The binder covered a surface built around a β-strand rich in aromatic and aliphatic side chains, with helices on either side. This surface belongs to the [ribosomal protein bS18]-alanine N-acetyltransferase of Vagococcus penaei.

Target sequence: MRLAVDLFDLSQSAFLASGSPWTESQFTESFANHQLFYILFYDEQSVVQGYICCQWVLDEAELLLIAVHPELRGQSIASRLIQQAREYLMKQKVIQFYLEVRASNQSAQMVYLKNQFQIVGERKNYYHQPKETAIIMATKLQEE

Starting minibinder, 63 residues: SKRKWLLIEPGNATDEKLDAIIRRALAAVEAGKRPTLSPDDDDDLTDEERRALGFVITVLPDQ

Structure prediction before any mutation:
Amino acid sequence: MRLAVDLFDLSQSAFLASGSPWTESQFTESFANHQLFYILFYDEQSVVQGYICCQWVLDEAELLLIAVHPELRGQSIASRLIQQAREYLMKQKVIQFYLEVRASNQSAQMVYLKNQFQIVGERKNYYHQPKETAIIMATKLQEE
Amino acid sequence: SKRKWLLIEPGNATDEKLDAIIRRALAAVEAGKRPTLSPDDDDDLTDEERRALGFVITVLPDQ
């Protein structure tokens, strides 16, 4: 069992249109990157069925990848991963947490809106295959 | 059998070492424990020192 293989296989299932955004090697390399962290969800049979990967430096963080197995959608697993990542980042004194998402991916945008993200901008032609606008979403983690 | 939520703070881990410690964390949850695990599992180290040696795995609440 290798975590990079498991995350790649899960991502192949979760991102059916384009497949996994990262290769197995990119997952492996991420485990040596001190700016990243993961939250992993394992089912009752100890099979990984969801993950979130975030990067943070100083007071800013970015949601890099999030995936939940398609058969487990509708069980609030993505929201739980986001909330746990938010809690970790608040303990690290991170202030700003942001992400990019395809404008056409309204399902993901609704999940982010339910989890305290707000639309703060867009970047035209950010995505490729096909070309598409990225919606930029952010949430503040600290109150003044 | 329980659902498990693991926080992984990556460091200089190999896939085999990370895999071994994940298996220990999953087994600990089945035994009703919530450990923080690192390479060598040295309890005298701070979290900062553990991150300098490698990665930290923390079992999160299932709530």
């Amino acid at each position: 069992m290798r975590l990079a293989v498991d995350l790649f296989d899960l991502s192949q299932s979760a991102f059916l249109a384009s497949g996994s955004p990262w290769t197995e090697s990119q997952f492996t390399e991420s485990f040596a990157n001190h700016q990243l962290f993961y939250i992993l969800f394992y089912d009752e049979q100890s099979v990984v069925q969801g993950y979130i990967c975030c990067q943070w430096v100083l007071d800013e963080a970015e949601l890099l990848l999030i995936a939940v197995h398609p058969e487990l959608r509708g069980q609030s697993i993505a929201s739980r991963l986001i909330q746990q990542a938010r809690e970790y980042l608040m303990k690290q004194k991170v202030i700003q947490f942001y992400l990019e998402v395809r404008a056409s991916n309204q399902s993901a945008q609704m999940v982010y809106l339910k989890n305290q993200f707000q639309i703060v901008g867009e970047r035209k032609n950010y995505y490729h295959q096909p070309k598409e606008t990225a919606i930029i979403m952010a949430t503040k983690l600290q109150e003044e | 059998s329980k659902r498990k939520w693991l926080l992984i703070e990556p460091g200089n881990a190999t896939d085999e070492k990370l895999d071994a410690i994940i298996r220990r964390a999953l087994a600990a949850v089945e035994a009703g424990k919530r450990p923080t695990l690192s390479p060598d599992d040295d309890d005298d180290l701070t979290d900062e020192e553990r991150r300098a040696l490698g990665f930290v795995i923390t079992v999160l609440p299932d709530q």

All structures and binding effects here were predicted by computation, and none was measured.

The binder's first strand paired with the target's, its K4, L6 and I8 making backbone hydrogen bonds to target Y42, L40 and Y38. Its first helix lay against target L3, F31 and Y42. Each mutant was made from, and compared with, the best design so far, called the baseline.

L7D changed a strand leucine that rested on target F37 and Y88. The mutant was predicted to bind far worse, and the model could not place it reliably. A carboxylate was probably costly to bury between aromatic rings.

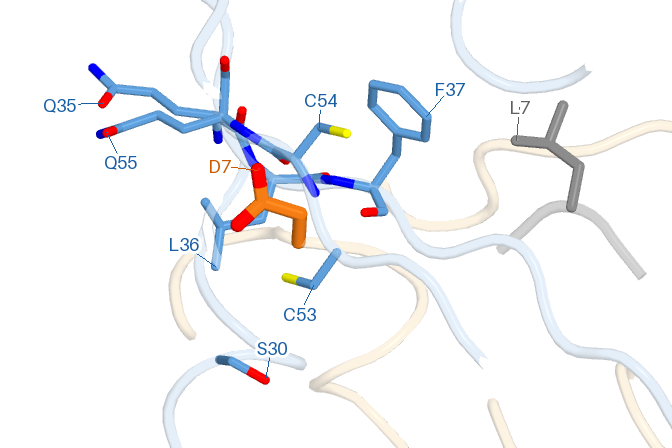
L7D overlaid on the baseline pose near target L36 and F37, with the old side chain gray, the new one orange and target residues blue. Dashes in these pictures mark polar contacts in a single prediction; a bond that most other predictions lack is treated as absent in the text.

E9D/L18V shortened a strand glutamate that touched and hydrogen-bonded to target Y88, and a helix leucine against target L3 and F31. By the model, binding became less likely. V18 kept both partners, while D9 kept the hydrogen bond but lost the packing. Reduced reach at either position could have been responsible.

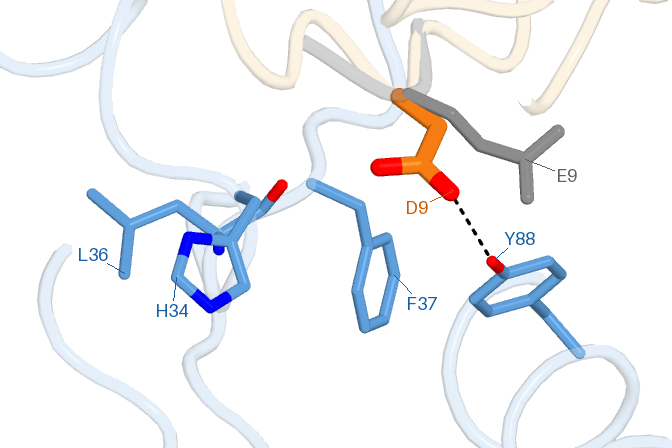
E9D beside target F37 and Y88.

L60F altered a tail leucine lying on target I39 and Q84. Predicted binding was about the same, and leucine was retained. F60 touched only Q84, while binder L7 picked up I39, perhaps compensating.

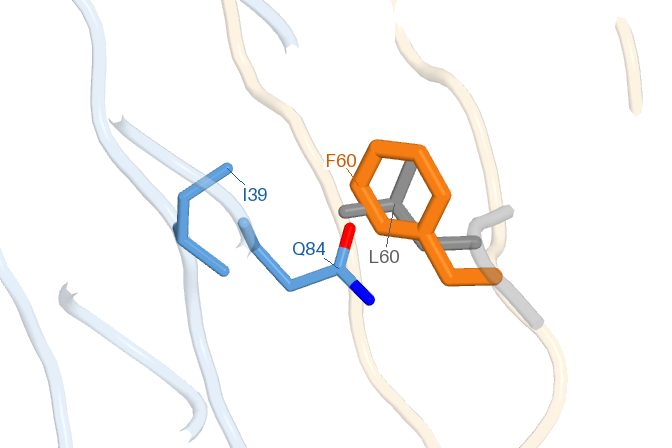
L60F with target I39 and Q84.

L7M/I8M replaced strand neighbours, the first touching target F37 and Y88, the second Y38 and L40. This pair was far less likely to bind, by the model, and no dependable complex emerged. Flexible methionines may have supported the strand less well than branched side chains.

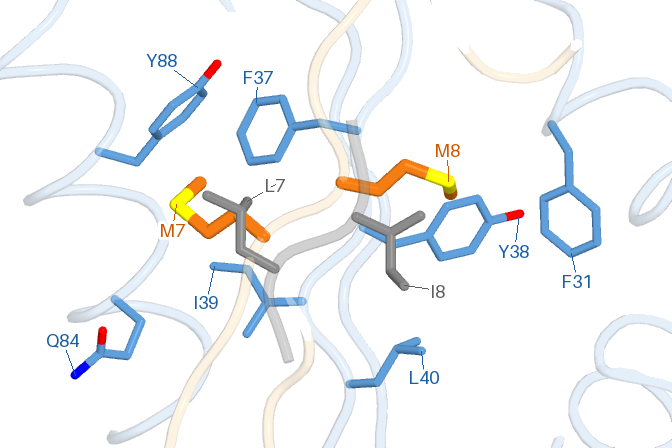
L7M/I8M among target F37, Y38, L40 and Y88.

K2P/R3E changed the N-terminal loop, where K2 grazed target D43 and E44, and R3 leaned on target F41 and E44. It was predicted to bind better and became the baseline. E3 kept the F41 contact and formed a salt bridge with target R80, while P2 stayed peripheral. The charge pair plausibly helped, though proline may also have stiffened the loop.

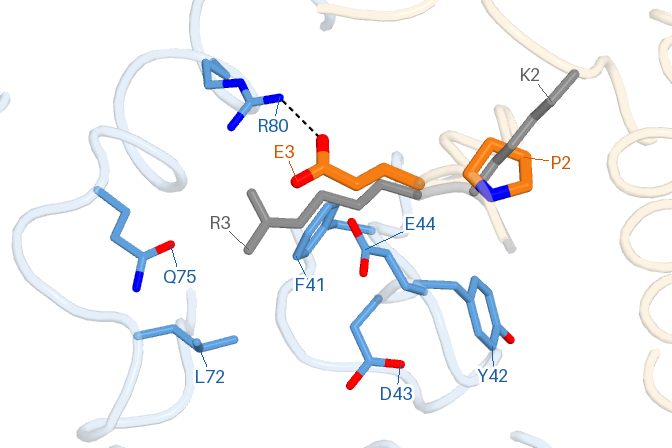
K2P/R3E near target F41, E44 and R80.

W5F reduced the strand's large aromatic, which sat against target F41, R80 and L81. The model predicted worse binding. Phenylalanine kept those partners and added target I39, but binder I8 lost its packing on target Y38. The broader indole probably filled this site better.

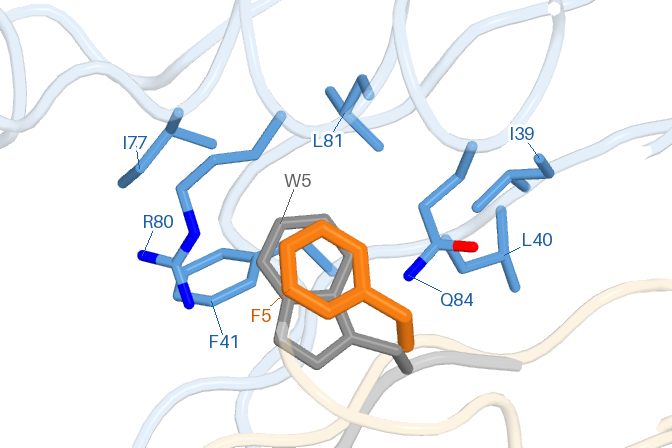
W5F among target I39, F41, R80 and L81.

P10L/R23E/L53R replaced a strand proline on target F31, a first-helix arginine that brushed target M1, and a second-helix leucine with no lasting contact. Binding was more likely, by the model, and all three were carried forward. L10 packed against target F31, L36 and Y38 and made a backbone hydrogen bond with L36. E23 only skimmed target R2, and R53 stayed clear. Leucine has the backbone NH that proline lacks, so extended strand pairing is a likely explanation, although P10L was never tested alone.

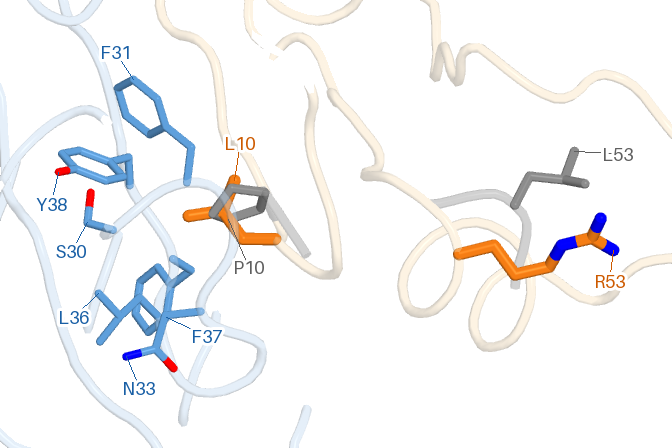
P10L and L53R, with target F31, L36 and Y38.

K4E/L6A changed two strand-pairing residues that both lay on target Y42, with K4 also hydrogen-bonded to target S46. The mutant was predicted to bind much worse and had no trustworthy pose. Alanine may have uncovered Y42, and glutamate may have been repelled by target D43 and E44.

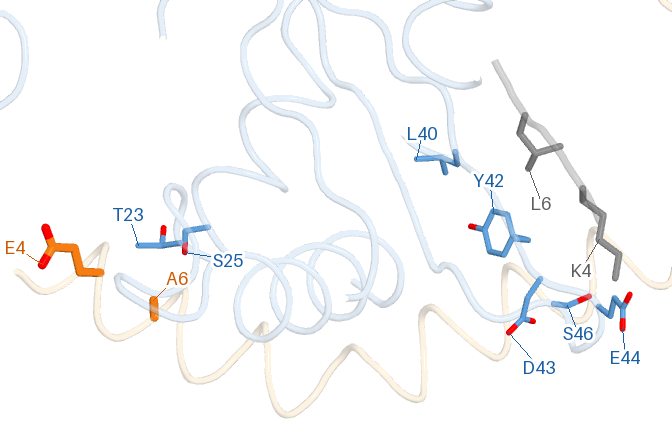
K4E/L6A overlaid on the baseline pose near target Y42, D43, E44 and S46.

S1L/L60F altered both ends of the binder, where S1 touched target E44 and L60 touched target I39 and Q84. By the model, it was far less likely to bind. Both new residues kept those partners, so the contacts do not explain the drop. The earlier neutrality of L60F casts suspicion on S1L, but the baseline had since changed.

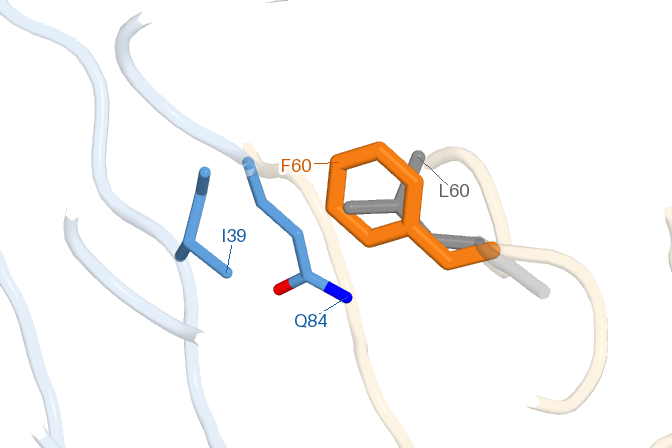
L60F beside target I39 and Q84.

L10Q/A13G replaced the leucine on target F31, L36 and Y38, and a loop alanine that touched F31 and shared a backbone hydrogen bond with it. Predicted binding was worse. Q10 merely grazed target H34 and L36, and G13 made no stable contact. A polar amide and a looser loop probably suited this hydrophobic patch poorly.

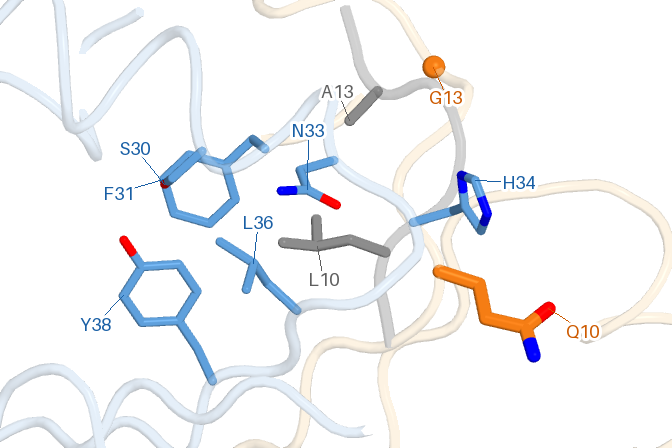
L10Q/A13G near target F31, H34 and L36.

P2G/L18M changed the proline at the fringe of target D43 and E44, and the helix leucine on target M1, L3 and F31. The model rated binding less likely. M18 lost target M1, and although G2 remained marginal, binder S1 no longer packed against target E44. Added flexibility at either site may have been the cost.

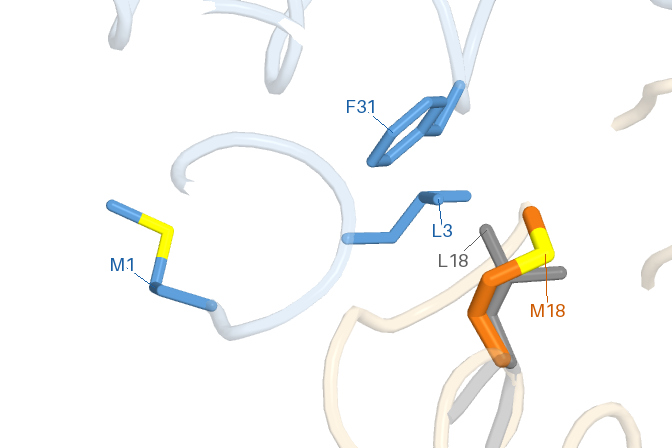
L18M with target M1, L3 and F31.

L6R/L7W enlarged two strand leucines, which rested on target Y42 and Y88 respectively. Far worse binding was predicted, with no convincing placement. Charge and bulk in the middle of the paired strand were probably hard to accommodate.

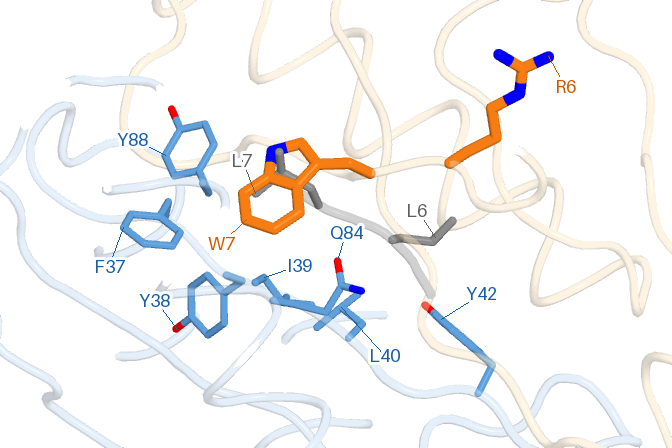
L6R/L7W near target F37, Y42 and Y88.

K4M/D15S/A52P replaced the lysine contacting target Y42 and S46, a first-helix aspartate on target M1, and a second-helix alanine off the interface. It was predicted to bind worse. M4 held Y42 but lost the S46 hydrogen bond, S15 touched target F31, and P52 remained uninvolved. Binder E3 also lost its salt bridge. The missing polar contacts, or a proline straining the helix, could account for this.

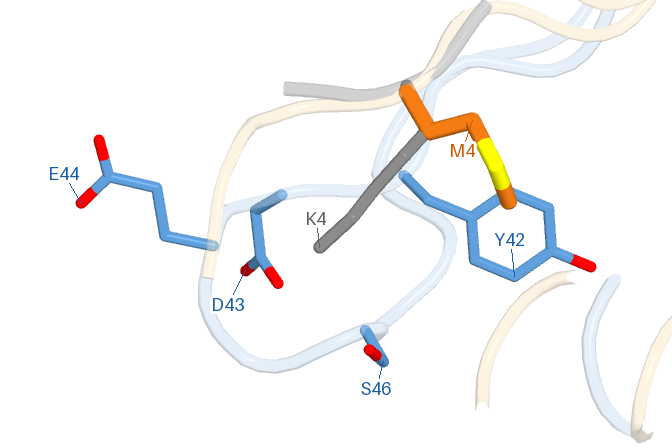
K4M beside target Y42 and S46.

E9Q removed the charge from the strand glutamate that touched and hydrogen-bonded to target Y88. This mutant was more likely to bind, by the model, and became the baseline. Q9 kept both interactions, while binder L7 gained target F37 and binder D15 gained target T28 and F31. Unlike the aspartate tried earlier, glutamine preserves the reach, and its neutral amide is probably cheaper to shield from water.

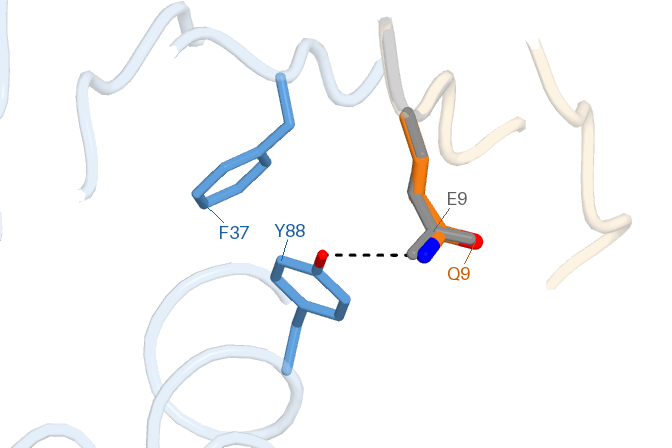
E9Q with target F37 and Y88.

E3R/A13I changed the glutamate on target F41 and R80, and the loop alanine on target F31. The model predicted much worse binding. R3 traded the R80 salt bridge for one with target E44 and hydrogen-bonded to target Q75, while I13 lost hold of F31. The new polar contacts apparently could not offset the losses, and isoleucine may have been too bulky for the loop.

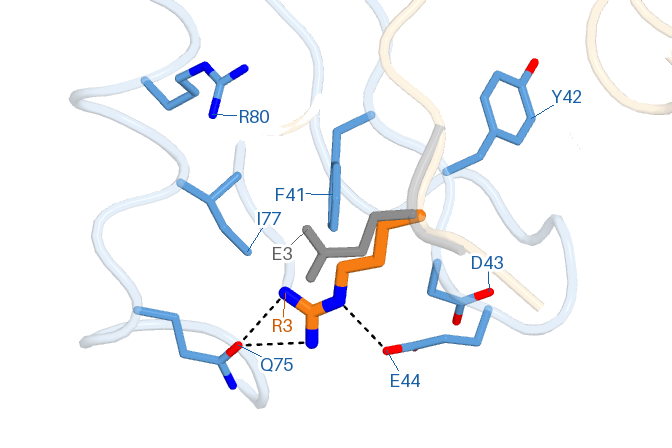
E3R among target F41, E44, Q75 and R80.

E16R/L18F/D19A altered the first helix, where E16 had no regular partner, L18 touched target F31, and D19 hydrogen-bonded to the backbone of target R2 and L3. By the model, binding was far less likely, and the complex could not be placed with confidence. Losing the aspartate's hydrogen bonds or crowding F31 could have unseated the helix.

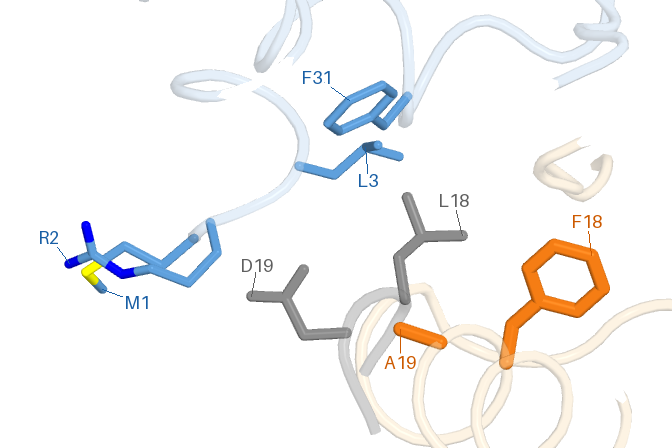
L18F and D19A overlaid on the baseline pose near target M1, R2, L3 and F31.

S1N/R51T replaced the terminal serine and a second-helix arginine, which hydrogen-bonded to the backbone of target E44 and H34 respectively. The pair was predicted to bind far worse. N1 still touched E44, but both hydrogen bonds vanished, and binder I22 left target Y42. These outlying bonds may have helped to position the binder.

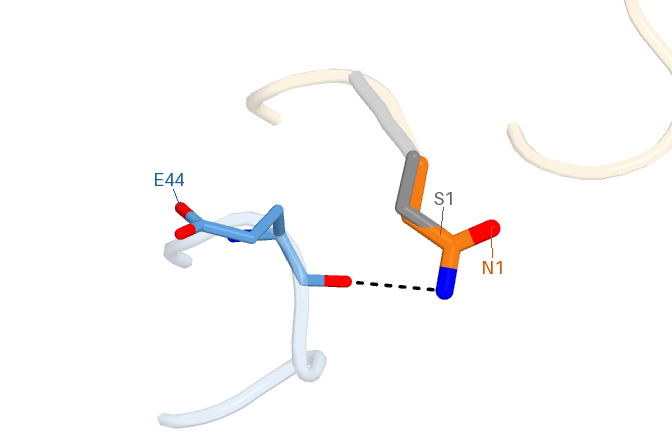
S1N beside target E44.

W5V/L10A shrank the tryptophan on target F41, R80 and L81, and the leucine on target F31, L36 and Y38. Binding became much less likely, by the model. V5 scarcely reached the target, and A10 kept its backbone bond but lost Y38. Strand pairing apparently needed side-chain bulk to support it.

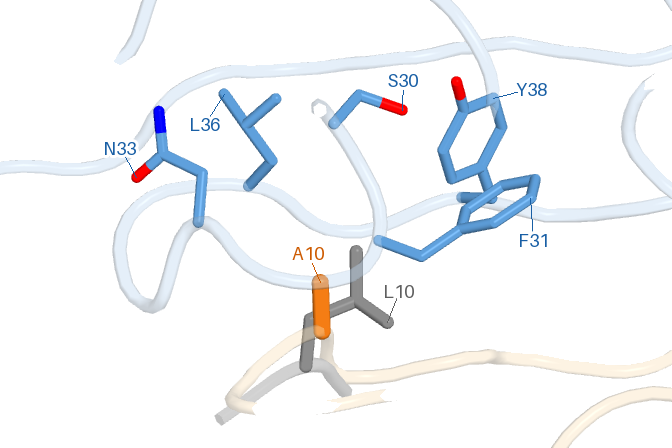
L10A near target F31, L36 and Y38.

The best design overall carried K2P/R3E/E9Q/P10L/R23E/L53R and was predicted to bind far better than the start, with a confidently modelled interface.

Final sequence: SPEKWLLIQLGNATDEKLDAIIERALAAVEAGKRPTLSPDDDDDLTDEERRARGFVITVLPDQ

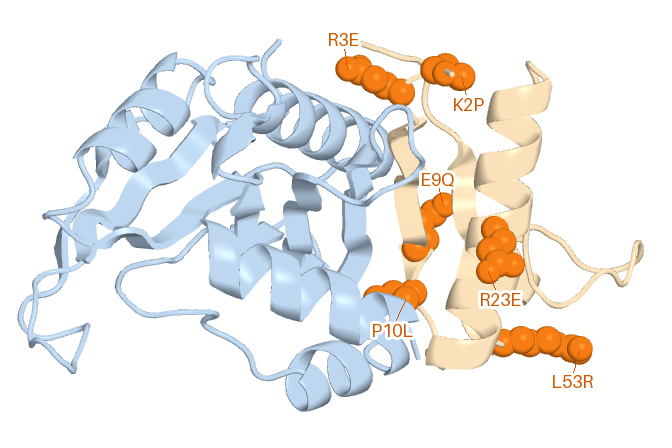
The final complex, with the target pale blue, the binder pale orange and the mutated side chains as orange spheres.

Against this target, the predictions favored a binder strand paired with target L36 through Y42 and lined with well-fitted hydrophobic residues: tryptophan at 5, branched aliphatics at 6, 7 and 8, and leucine at 10. Around that core, they favored a neutral amide at 9 for target Y88, the only gain isolated by a single mutation. Combined mutations pointed to an acid at 3 for target R80, lysine at 4, alanine at 13 and leucine at 18, and to keeping the hydrogen bonds of binder S1, D19 and R51. The predictions disfavored charge at 6 or 7, smaller side chains at 5, and combinations that put methionines at 7 and 8 or a small or polar residue at 10.